The target, a JAB domain-containing protein: MNNLIFTESNHRFKVSIPKQILSEVKKLCELAFPNETGGILIGSYSEELKCANVSEIIVAPPDSKSGPTWFLRGTNGVKRKLDRLWIDKKYYIGEWHYHPDCSSNLSSQDIKQMINISNNENYKCPEPILVIVGGKTNLWEYSTYVFPKGKAFVHLNSN

The starting design, an 82-residue minibinder: MLSAAERARGKREVERVFRDYVRGTPNIRGIRVTIRIRSEDPERTVVRVTISYLLDGRPRRAEGRGRFEDGRFIFFPQYPAR

Structure prediction before any mutation:
């Protein structure tokens, strides 16, 4: 199986992440250690609008800020990249970031960020996903969430 | 099967989002939203959305998808970022 699948218990939401994408993310996390890092998840939704299929990432823009326990994604060059990706029917679908040598638990700041994104019409993404990578080499942990606009966020279970 | 009330609600939400997207663009007129069912089950209906409009008198189209669920309509635009 070439993809990791995360599913909500009532089968309303699903996220599919190719193992190749996770390998790219892990390499970025290893390079950033002991600091946080992150970026954007790019992909498309299945025909039934149930599954967010990740196909690419955008790395932390140059105006991003981070430390060992926090990450603030910049915006420099992001709009231009999203415009280019749209031509190939690839869309903004969410965010990823790294908690170095820590659990992949969701913070209150992460929640606020994702709610803001779900309400920001410029992203055109009413149900953004968040993938948090925790741990370090040989000890990786992943948590995946969906933030539907106007509703409580949902923690997805790995299959 | 979508009710007339559901279609109207979906069209209003699509139009609201699209008008915000084109805010500041002059000479946009005749916005018309069309909704077509793609799939349907008792709890959710998935639709294709087409937005037809005139820009400087010339026909243009924008597209997206939508989902009716839990008495709500969720619009997934498939036009460029701003």
């Amino acid at each position: 199986m070439n993809n990791l699948i995360f599913t909500e218990s009532n089968h309303r939401f699903k996220v599919s992440i190719p193992k190749q994408i996770l390998s790219e993310v892990k390499k970025l996390c290893e390079l950033a250690f002991p600091n946080e890092t992150g970026g954007i998840l790019i992909g498309s939704y299945s025909e039934e609008l149930k599954c967010a299929n990740v196909s690419e990432i955008i790395v932390a823009p140059p105006d991003s800020k981070s430390g060992p326990t926090w990450f603030l994604r910049g915006t420099n060059g992001v709009k231009r990249k999203l415009d280019r990706l749209w031509i190939d029917k690839k869309y903004y679908i969410g965010e990823w970031h790294y908690h170095p040598d820590c659990s992949s638990n969701l913070s209150s700041q992460d929640i606020k960020q994702m709610i803001n994104i779900s309400n920001n019409e410029n992203y055109k993404c009413p149900e953004p996903i968040l993938v948090i990578v925790g741990g370090k080499t040989n000890l990786w942990e992943y948590s995946t969430y969906v933030f539907p606009k106007g509703k409580a966020f949902v923690h997805l279970n790995s299959n | 099967m979508l009710s007339a009330a559901e279609r109207a609600r979906g069209k209003r939400e699509v139009e609201r989002v699209f008008r915000d997207y084109v805010r500041g663009t002059p000479n946009i007129r005749g916005i018309r939203v069309t909704i077509r069912i793609r799939s349907e089950d008792p709890e959710r209906t998935v639709v294709r959305v087409t937005i037809s409009y005139l820009l400087d008198g010339r026909p243009r189209r924008a597209e997206g998808r939508g989902r009716f669920e839990d008495g709500r309509f969720i619009f997934f635009p498939q036009y460029p970022a701003r």

The site consists largely of target loops. It offers nonpolar surface at Y45, L49, W86, Y91 and P126, exposed backbone, and charged residues including R12, E121, E127, K149 and K151. The binder meets it mainly with its third and fourth strands and adjoining loops.

Structures and binding changes alike come from computational prediction and scoring, not laboratory measurement. Each variant is built from and compared with the current lead, initially the starting design, and a substitution is kept only where stated.

## Variant 1: G66A

Binder G66, in the third strand, only grazes target L49. With alanine here, the design is predicted to bind more weakly. The methyl group gains no real contact, and the salt bridge from binder R16 to target E121 disappears, perhaps through a small shift in docking.

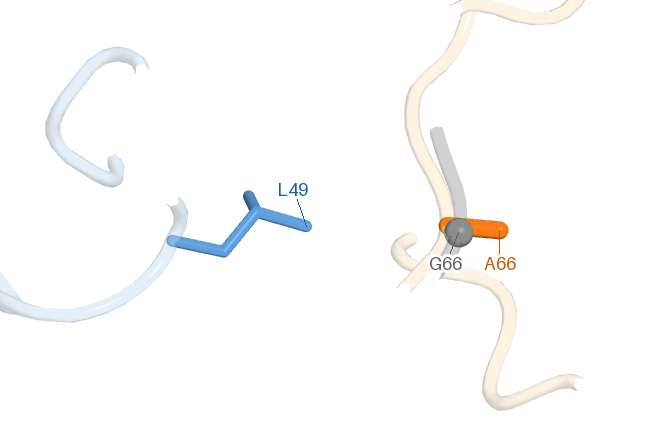
G66A beside target L49, with the old side chain in gray, the new one in orange and the target in blue. Dashes in these pictures mark polar contacts in a single prediction; the text counts only contacts that most of the models share.

## Variant 2: P77N

Asparagine replaces binder P77, which rests against target K124. The change is computed to be unfavorable. N77 leaves K124 and merely brushes target W86, while binder Q78 loses its backbone hydrogen bond to W86. Proline probably supplies both packing and a useful backbone restraint.

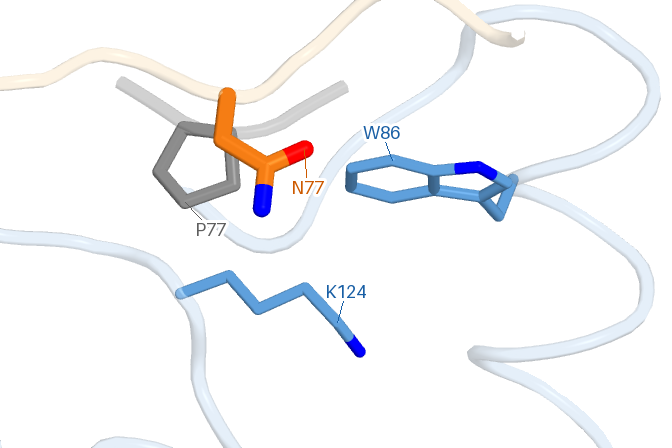
P77N with target W86 and K124.

## Variant 3: P80F

Binder P80, in the terminal loop, lies against target W86 and hydrogen-bonds through its backbone to target K124. Phenylalanine here is inferior by the score. It still meets W86, but the bond to K124 is gone, suggesting that a larger hydrophobic group cannot replace proline's geometry.

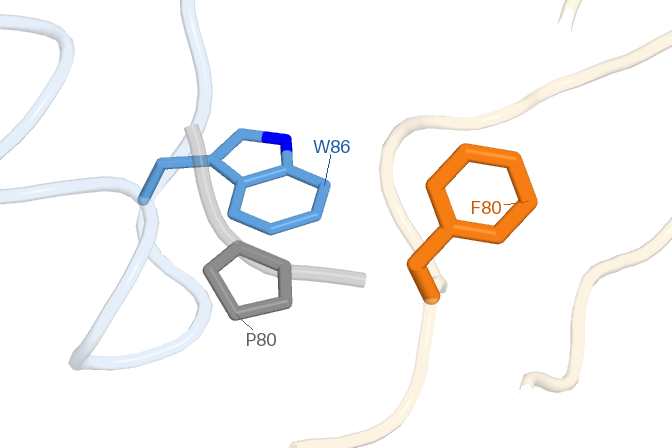
P80F with target W86.

## Variant 4: P80Y

The same proline, with its contacts to target W86 and K124, now becomes tyrosine. This is predicted to be damaging. Y80 scarcely reaches W86 and makes no bond to K124. Both aromatic substitutions point to a role for proline in shaping the loop.

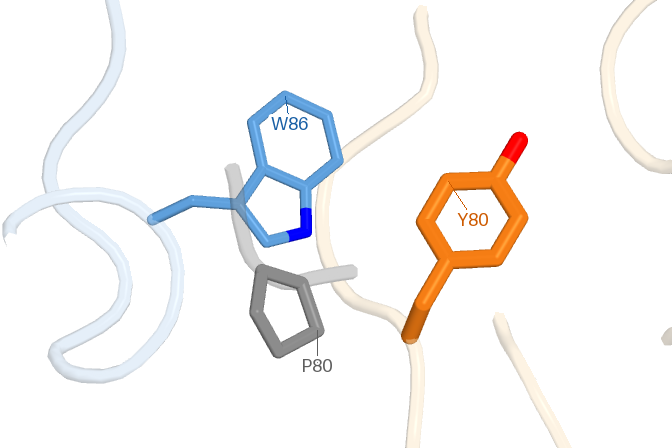
P80Y with target W86.

## Variant 5: F76I

Isoleucine replaces binder F76, a fourth-strand residue nestled among target Y45, L49, P126 and E127. The variant is predicted to bind much more weakly. I76 reaches Y45 and P126 but neither L49 nor E127. The smaller, branched side chain apparently cannot span the patch that the ring covers.

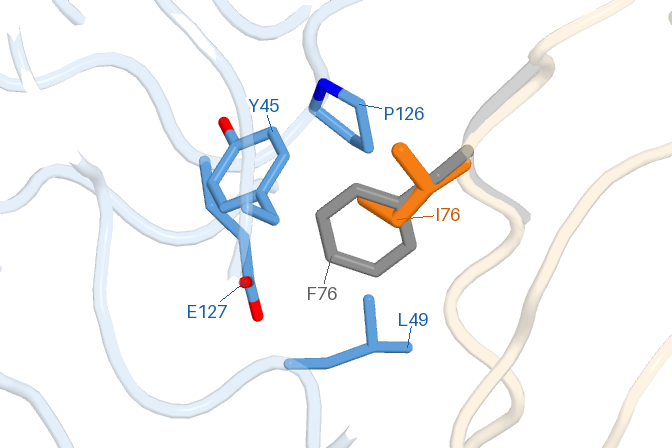
F76I among target Y45, L49, P126 and E127.

## Variant 6: A81E

Binder A81 lies at the fringe of the interface, skimming target K79, L82, D83 and K124. Glutamate is predicted to be tolerated, leaving the score about level, and is not kept. E81 finds no lasting partner and probably faces solvent.

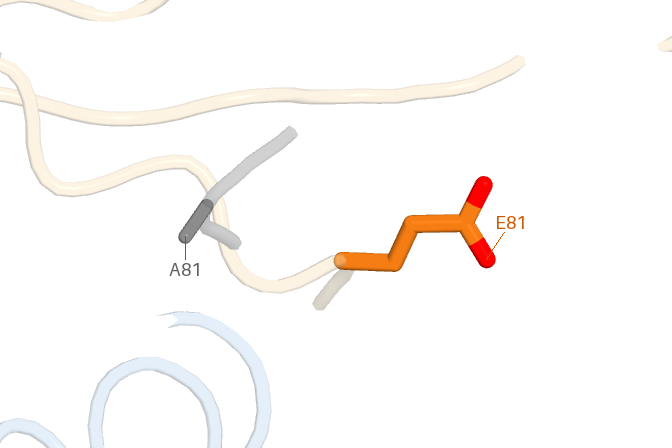
A81E, with no target residue near enough to draw.

## Variant 7: R65S

Binder R65, in the third strand, hydrogen-bonds to the backbone of target Y45 and S46 and leans on target L49. Serine here is computed to be unfavorable. It retains the L49 contact but loses the hydrogen bonds, presumably because its hydroxyl lacks arginine's reach.

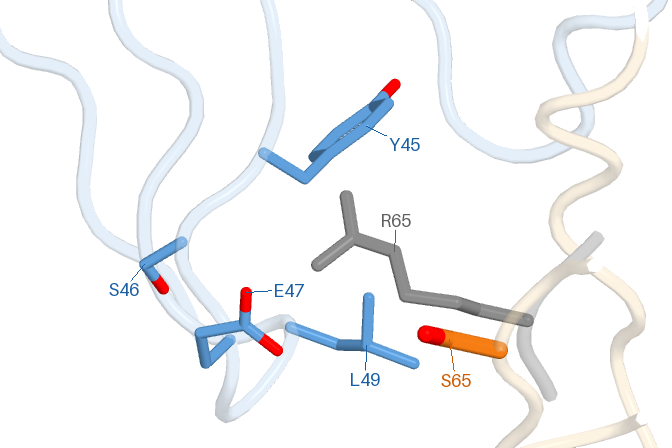
R65S with target Y45, S46, E47 and L49.

## Variant 8: F76P

Proline takes the place of binder F76 and its ring contacts with target Y45, L49, P126 and E127. The result is far inferior by the score. No reliable bound arrangement emerges, so new contacts cannot be assigned. Proline removes both the aromatic ring and a backbone hydrogen-bond donor, and may distort the strand.

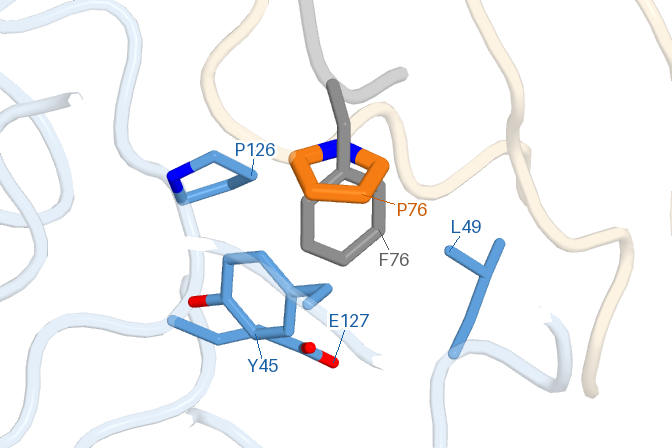
F76P with target Y45, L49, P126 and E127.

## Variant 9: R65V

Valine replaces binder R65, which touches target L49 and bonds to the backbone of target Y45 and S46. Weaker binding is predicted. V65 keeps only the L49 contact. Valine suits strands, yet it shares serine's loss, implying that arginine's hydrogen bonds matter here.

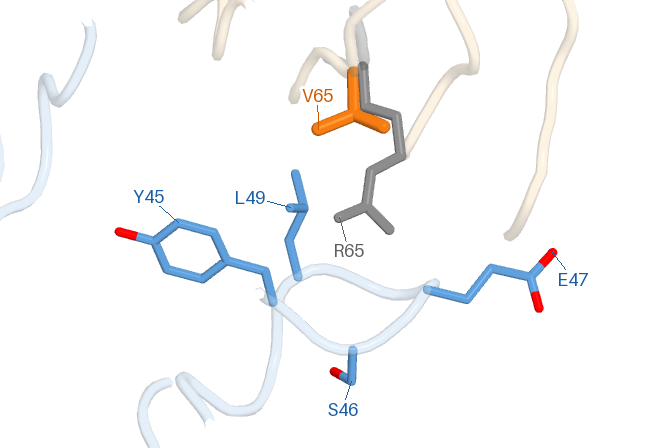
R65V with target Y45, S46, E47 and L49.

## Variant 10: Y79T

Binder Y79, in the terminal loop, rests on target K124. Threonine is predicted to be advantageous, and this variant becomes the current lead.

T79 fits against target W86 and K89 and hydrogen-bonds to W86, including its backbone, and to target Y91. Its own backbone also bonds to Y91. A short side chain carrying both hydroxyl and methyl groups seems to let the loop settle close to this partly polar surface. Elsewhere, binder Y21 gains contact with target E121, although binder Q78 gives up its backbone bond to W86.

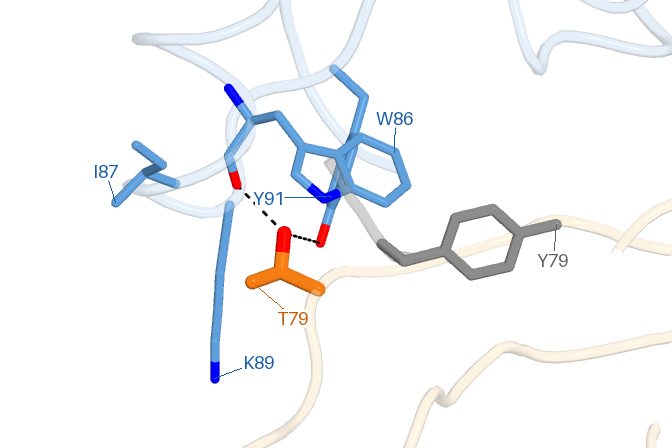
Y79T with target W86, I87, K89 and Y91.

## Variant 11: A81Y

In the current lead, binder A81 makes glancing contact with target K89. Tyrosine here is inferior by the score. Y81 hardly meets target W86, while binder T79 loses its packing with W86 and its bond to that residue's backbone. The bulky ring may displace the loop.

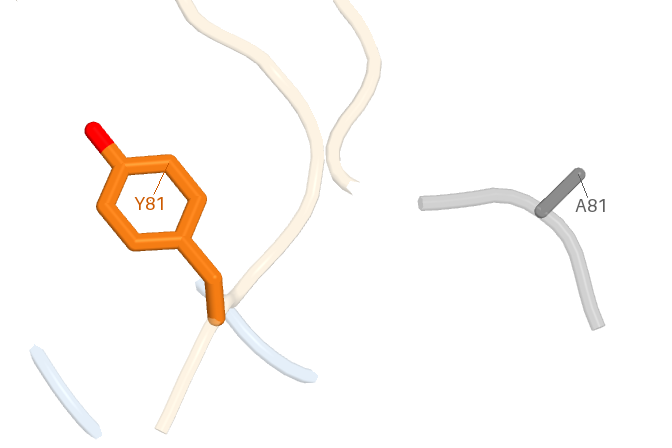
A81Y, with no target residue near enough to draw.

## Variant 12: G66A

Binder G66, still just brushing target L49, becomes alanine in the T79 background. The substitution is predicted to be severely damaging. A66 adds no contact, and binder R16 and Y21 both lose hold of target E121. Glycine may permit a geometry that positions the binder's helix, though local contacts do not explain the size of the penalty.

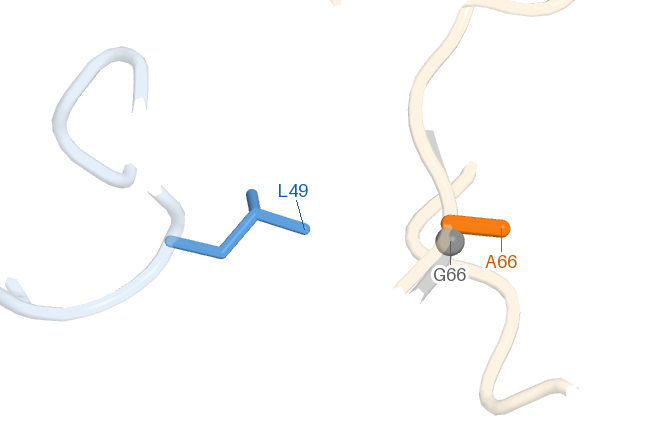
G66A beside target L49.

## Variant 13: R16Q

Binder R16, in the helix, forms a salt bridge with target E121 but also sits near the like-charged target K149. The glutamine variant is predicted to bind more weakly. Q16 has no persistent target contact, and binder T79 loses part of its hold on target W86. The salt bridge appears to outweigh the nearby repulsion.

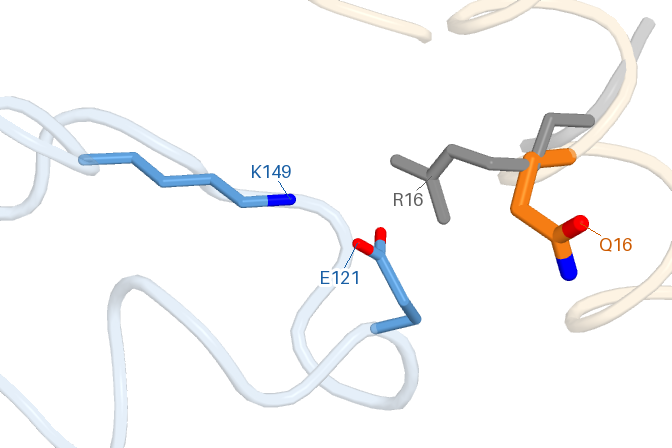
R16Q with target E121 and K149.

## Variant 14: T79M

Methionine replaces binder T79, which hydrogen-bonds to target W86 and Y91 and touches target K89. This is computed to be unfavorable. M79 preserves only packing against W86, supporting the inference that threonine's hydroxyl and compact shape matter more than added nonpolar surface.

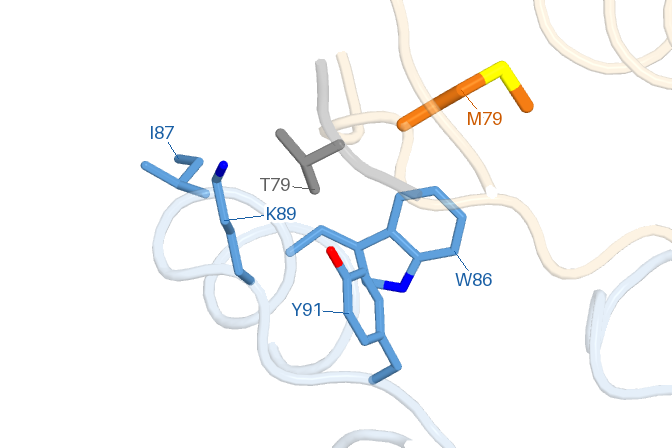
T79M with target W86, I87, K89 and Y91.

## Variant 15: Q78E

Binder Q78, in the terminal loop, lies against target Y91. With glutamate, the design is predicted to bind more tightly, so Q78E joins Y79T in the current lead. E78 makes the same contact, leaving the gain unexplained by any new interaction. Longer-range attraction to target lysines such as K89 is one possibility.

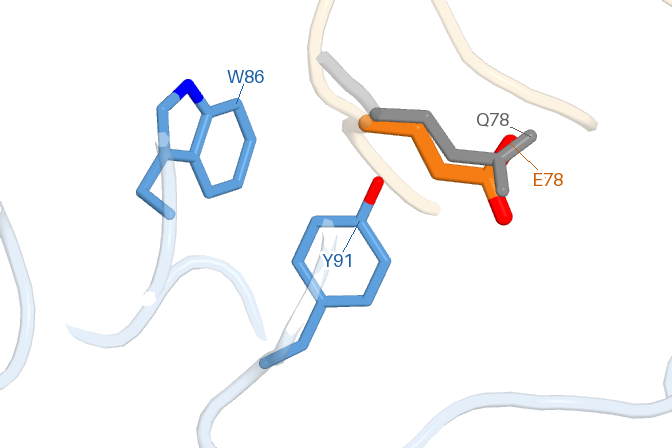
Q78E with target W86 and Y91.

## Variant 16: F73W

Binder F73, in the fourth strand, has no consistent contact with the target. Tryptophan is computed to be roughly neutral and is not adopted. W73 likewise stays out of the interface, which may explain the tolerance. The bridge from binder R16 to target E121 is lost, a reminder that a missing contact need not lower the score.

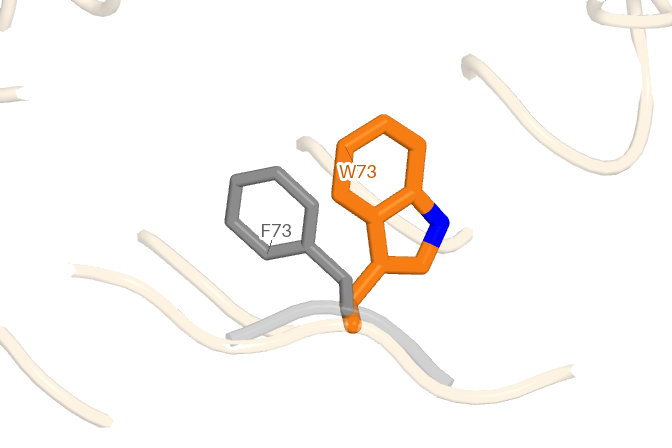
F73W, with no target residue near enough to draw.

## Variant 17: T79Y

Binder T79, engaged with target W86, K89 and Y91, reverts to tyrosine with E78 now beside it. The reversion is predicted to be damaging. Y79 returns to target K124 and forfeits the hydrogen bonds. The preference for threonine thus holds with either neighbor, probably because of those bonds.

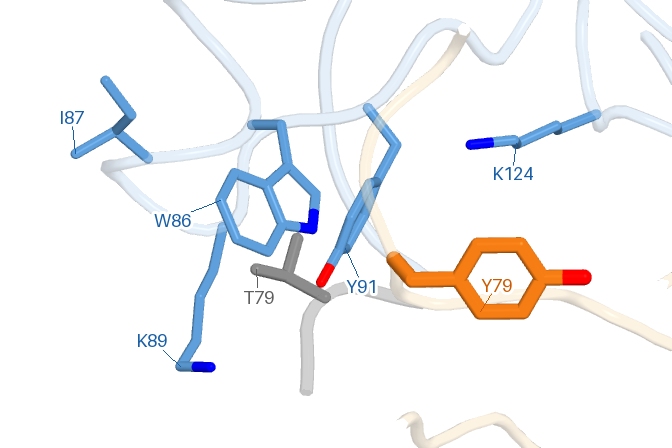
T79Y with target W86, I87, K89, Y91 and K124.

## Variant 18: V22S

Serine replaces binder V22, a helix residue with no regular target contact. The variant is superior by the score and becomes the current lead. S22 also stays clear of the target, but binder E13 gains a salt bridge with target K149. The effect is probably indirect, perhaps an adjustment in how the helix sits.

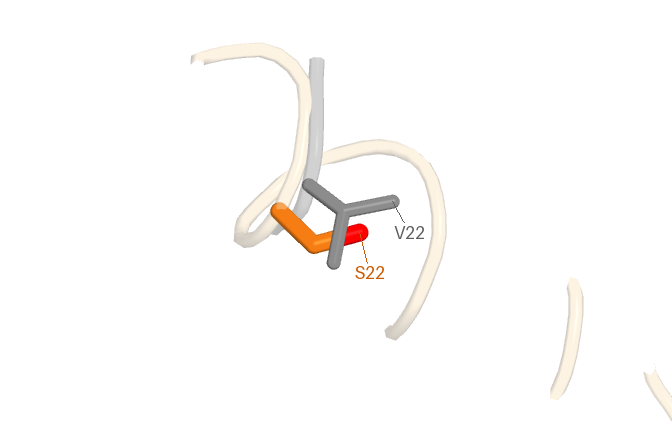
V22S, with no target residue near enough to draw.

## The resulting design

The best design carries V22S, Q78E and Y79T and is predicted to bind far more tightly than the start, with a confidently modelled interface.

Its sequence: MLSAAERARGKREVERVFRDYSRGTPNIRGIRVTIRIRSEDPERTVVRVTISYLLDGRPRRAEGRGRFEDGRFIFFPETPAR

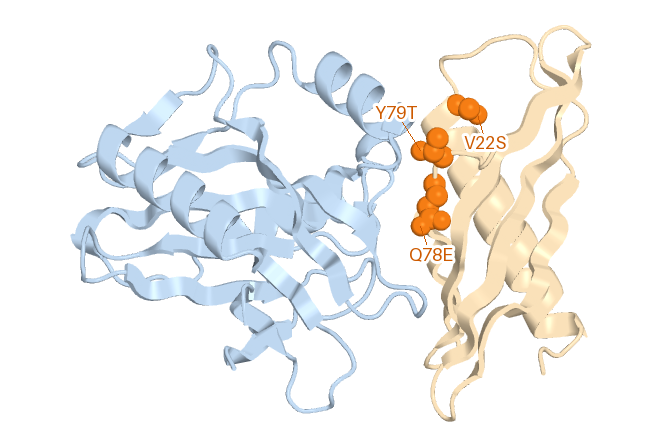
The final complex, with the target in pale blue, the binder in pale orange and the substituted side chains as orange spheres.

The predictions favor a broad aromatic side chain at binder position 76, covering target Y45, L49, P126 and E127. Around it, long arginines supply polar contacts: binder R65 reaches the backbone of target Y45 to E47, and binder R16 pairs with target E121. Binder R67, E69 and D70 add modelled salt bridges to the group of target E127, R12 and K151, although no variant tests them.

Near target W86, K89 and Y91, the preferred binder segment has prolines at 77 and 80, glutamate at 78 and a compact, hydrogen-bonding threonine at 79. Glycine at 66 and serine at 22 are also favored, apparently for indirect reasons. The predictions argue against removing the aromatic ring at 76, shortening the arginines at 16 and 65, adding even a methyl group at 66, or placing bulky side chains at 79 to 81.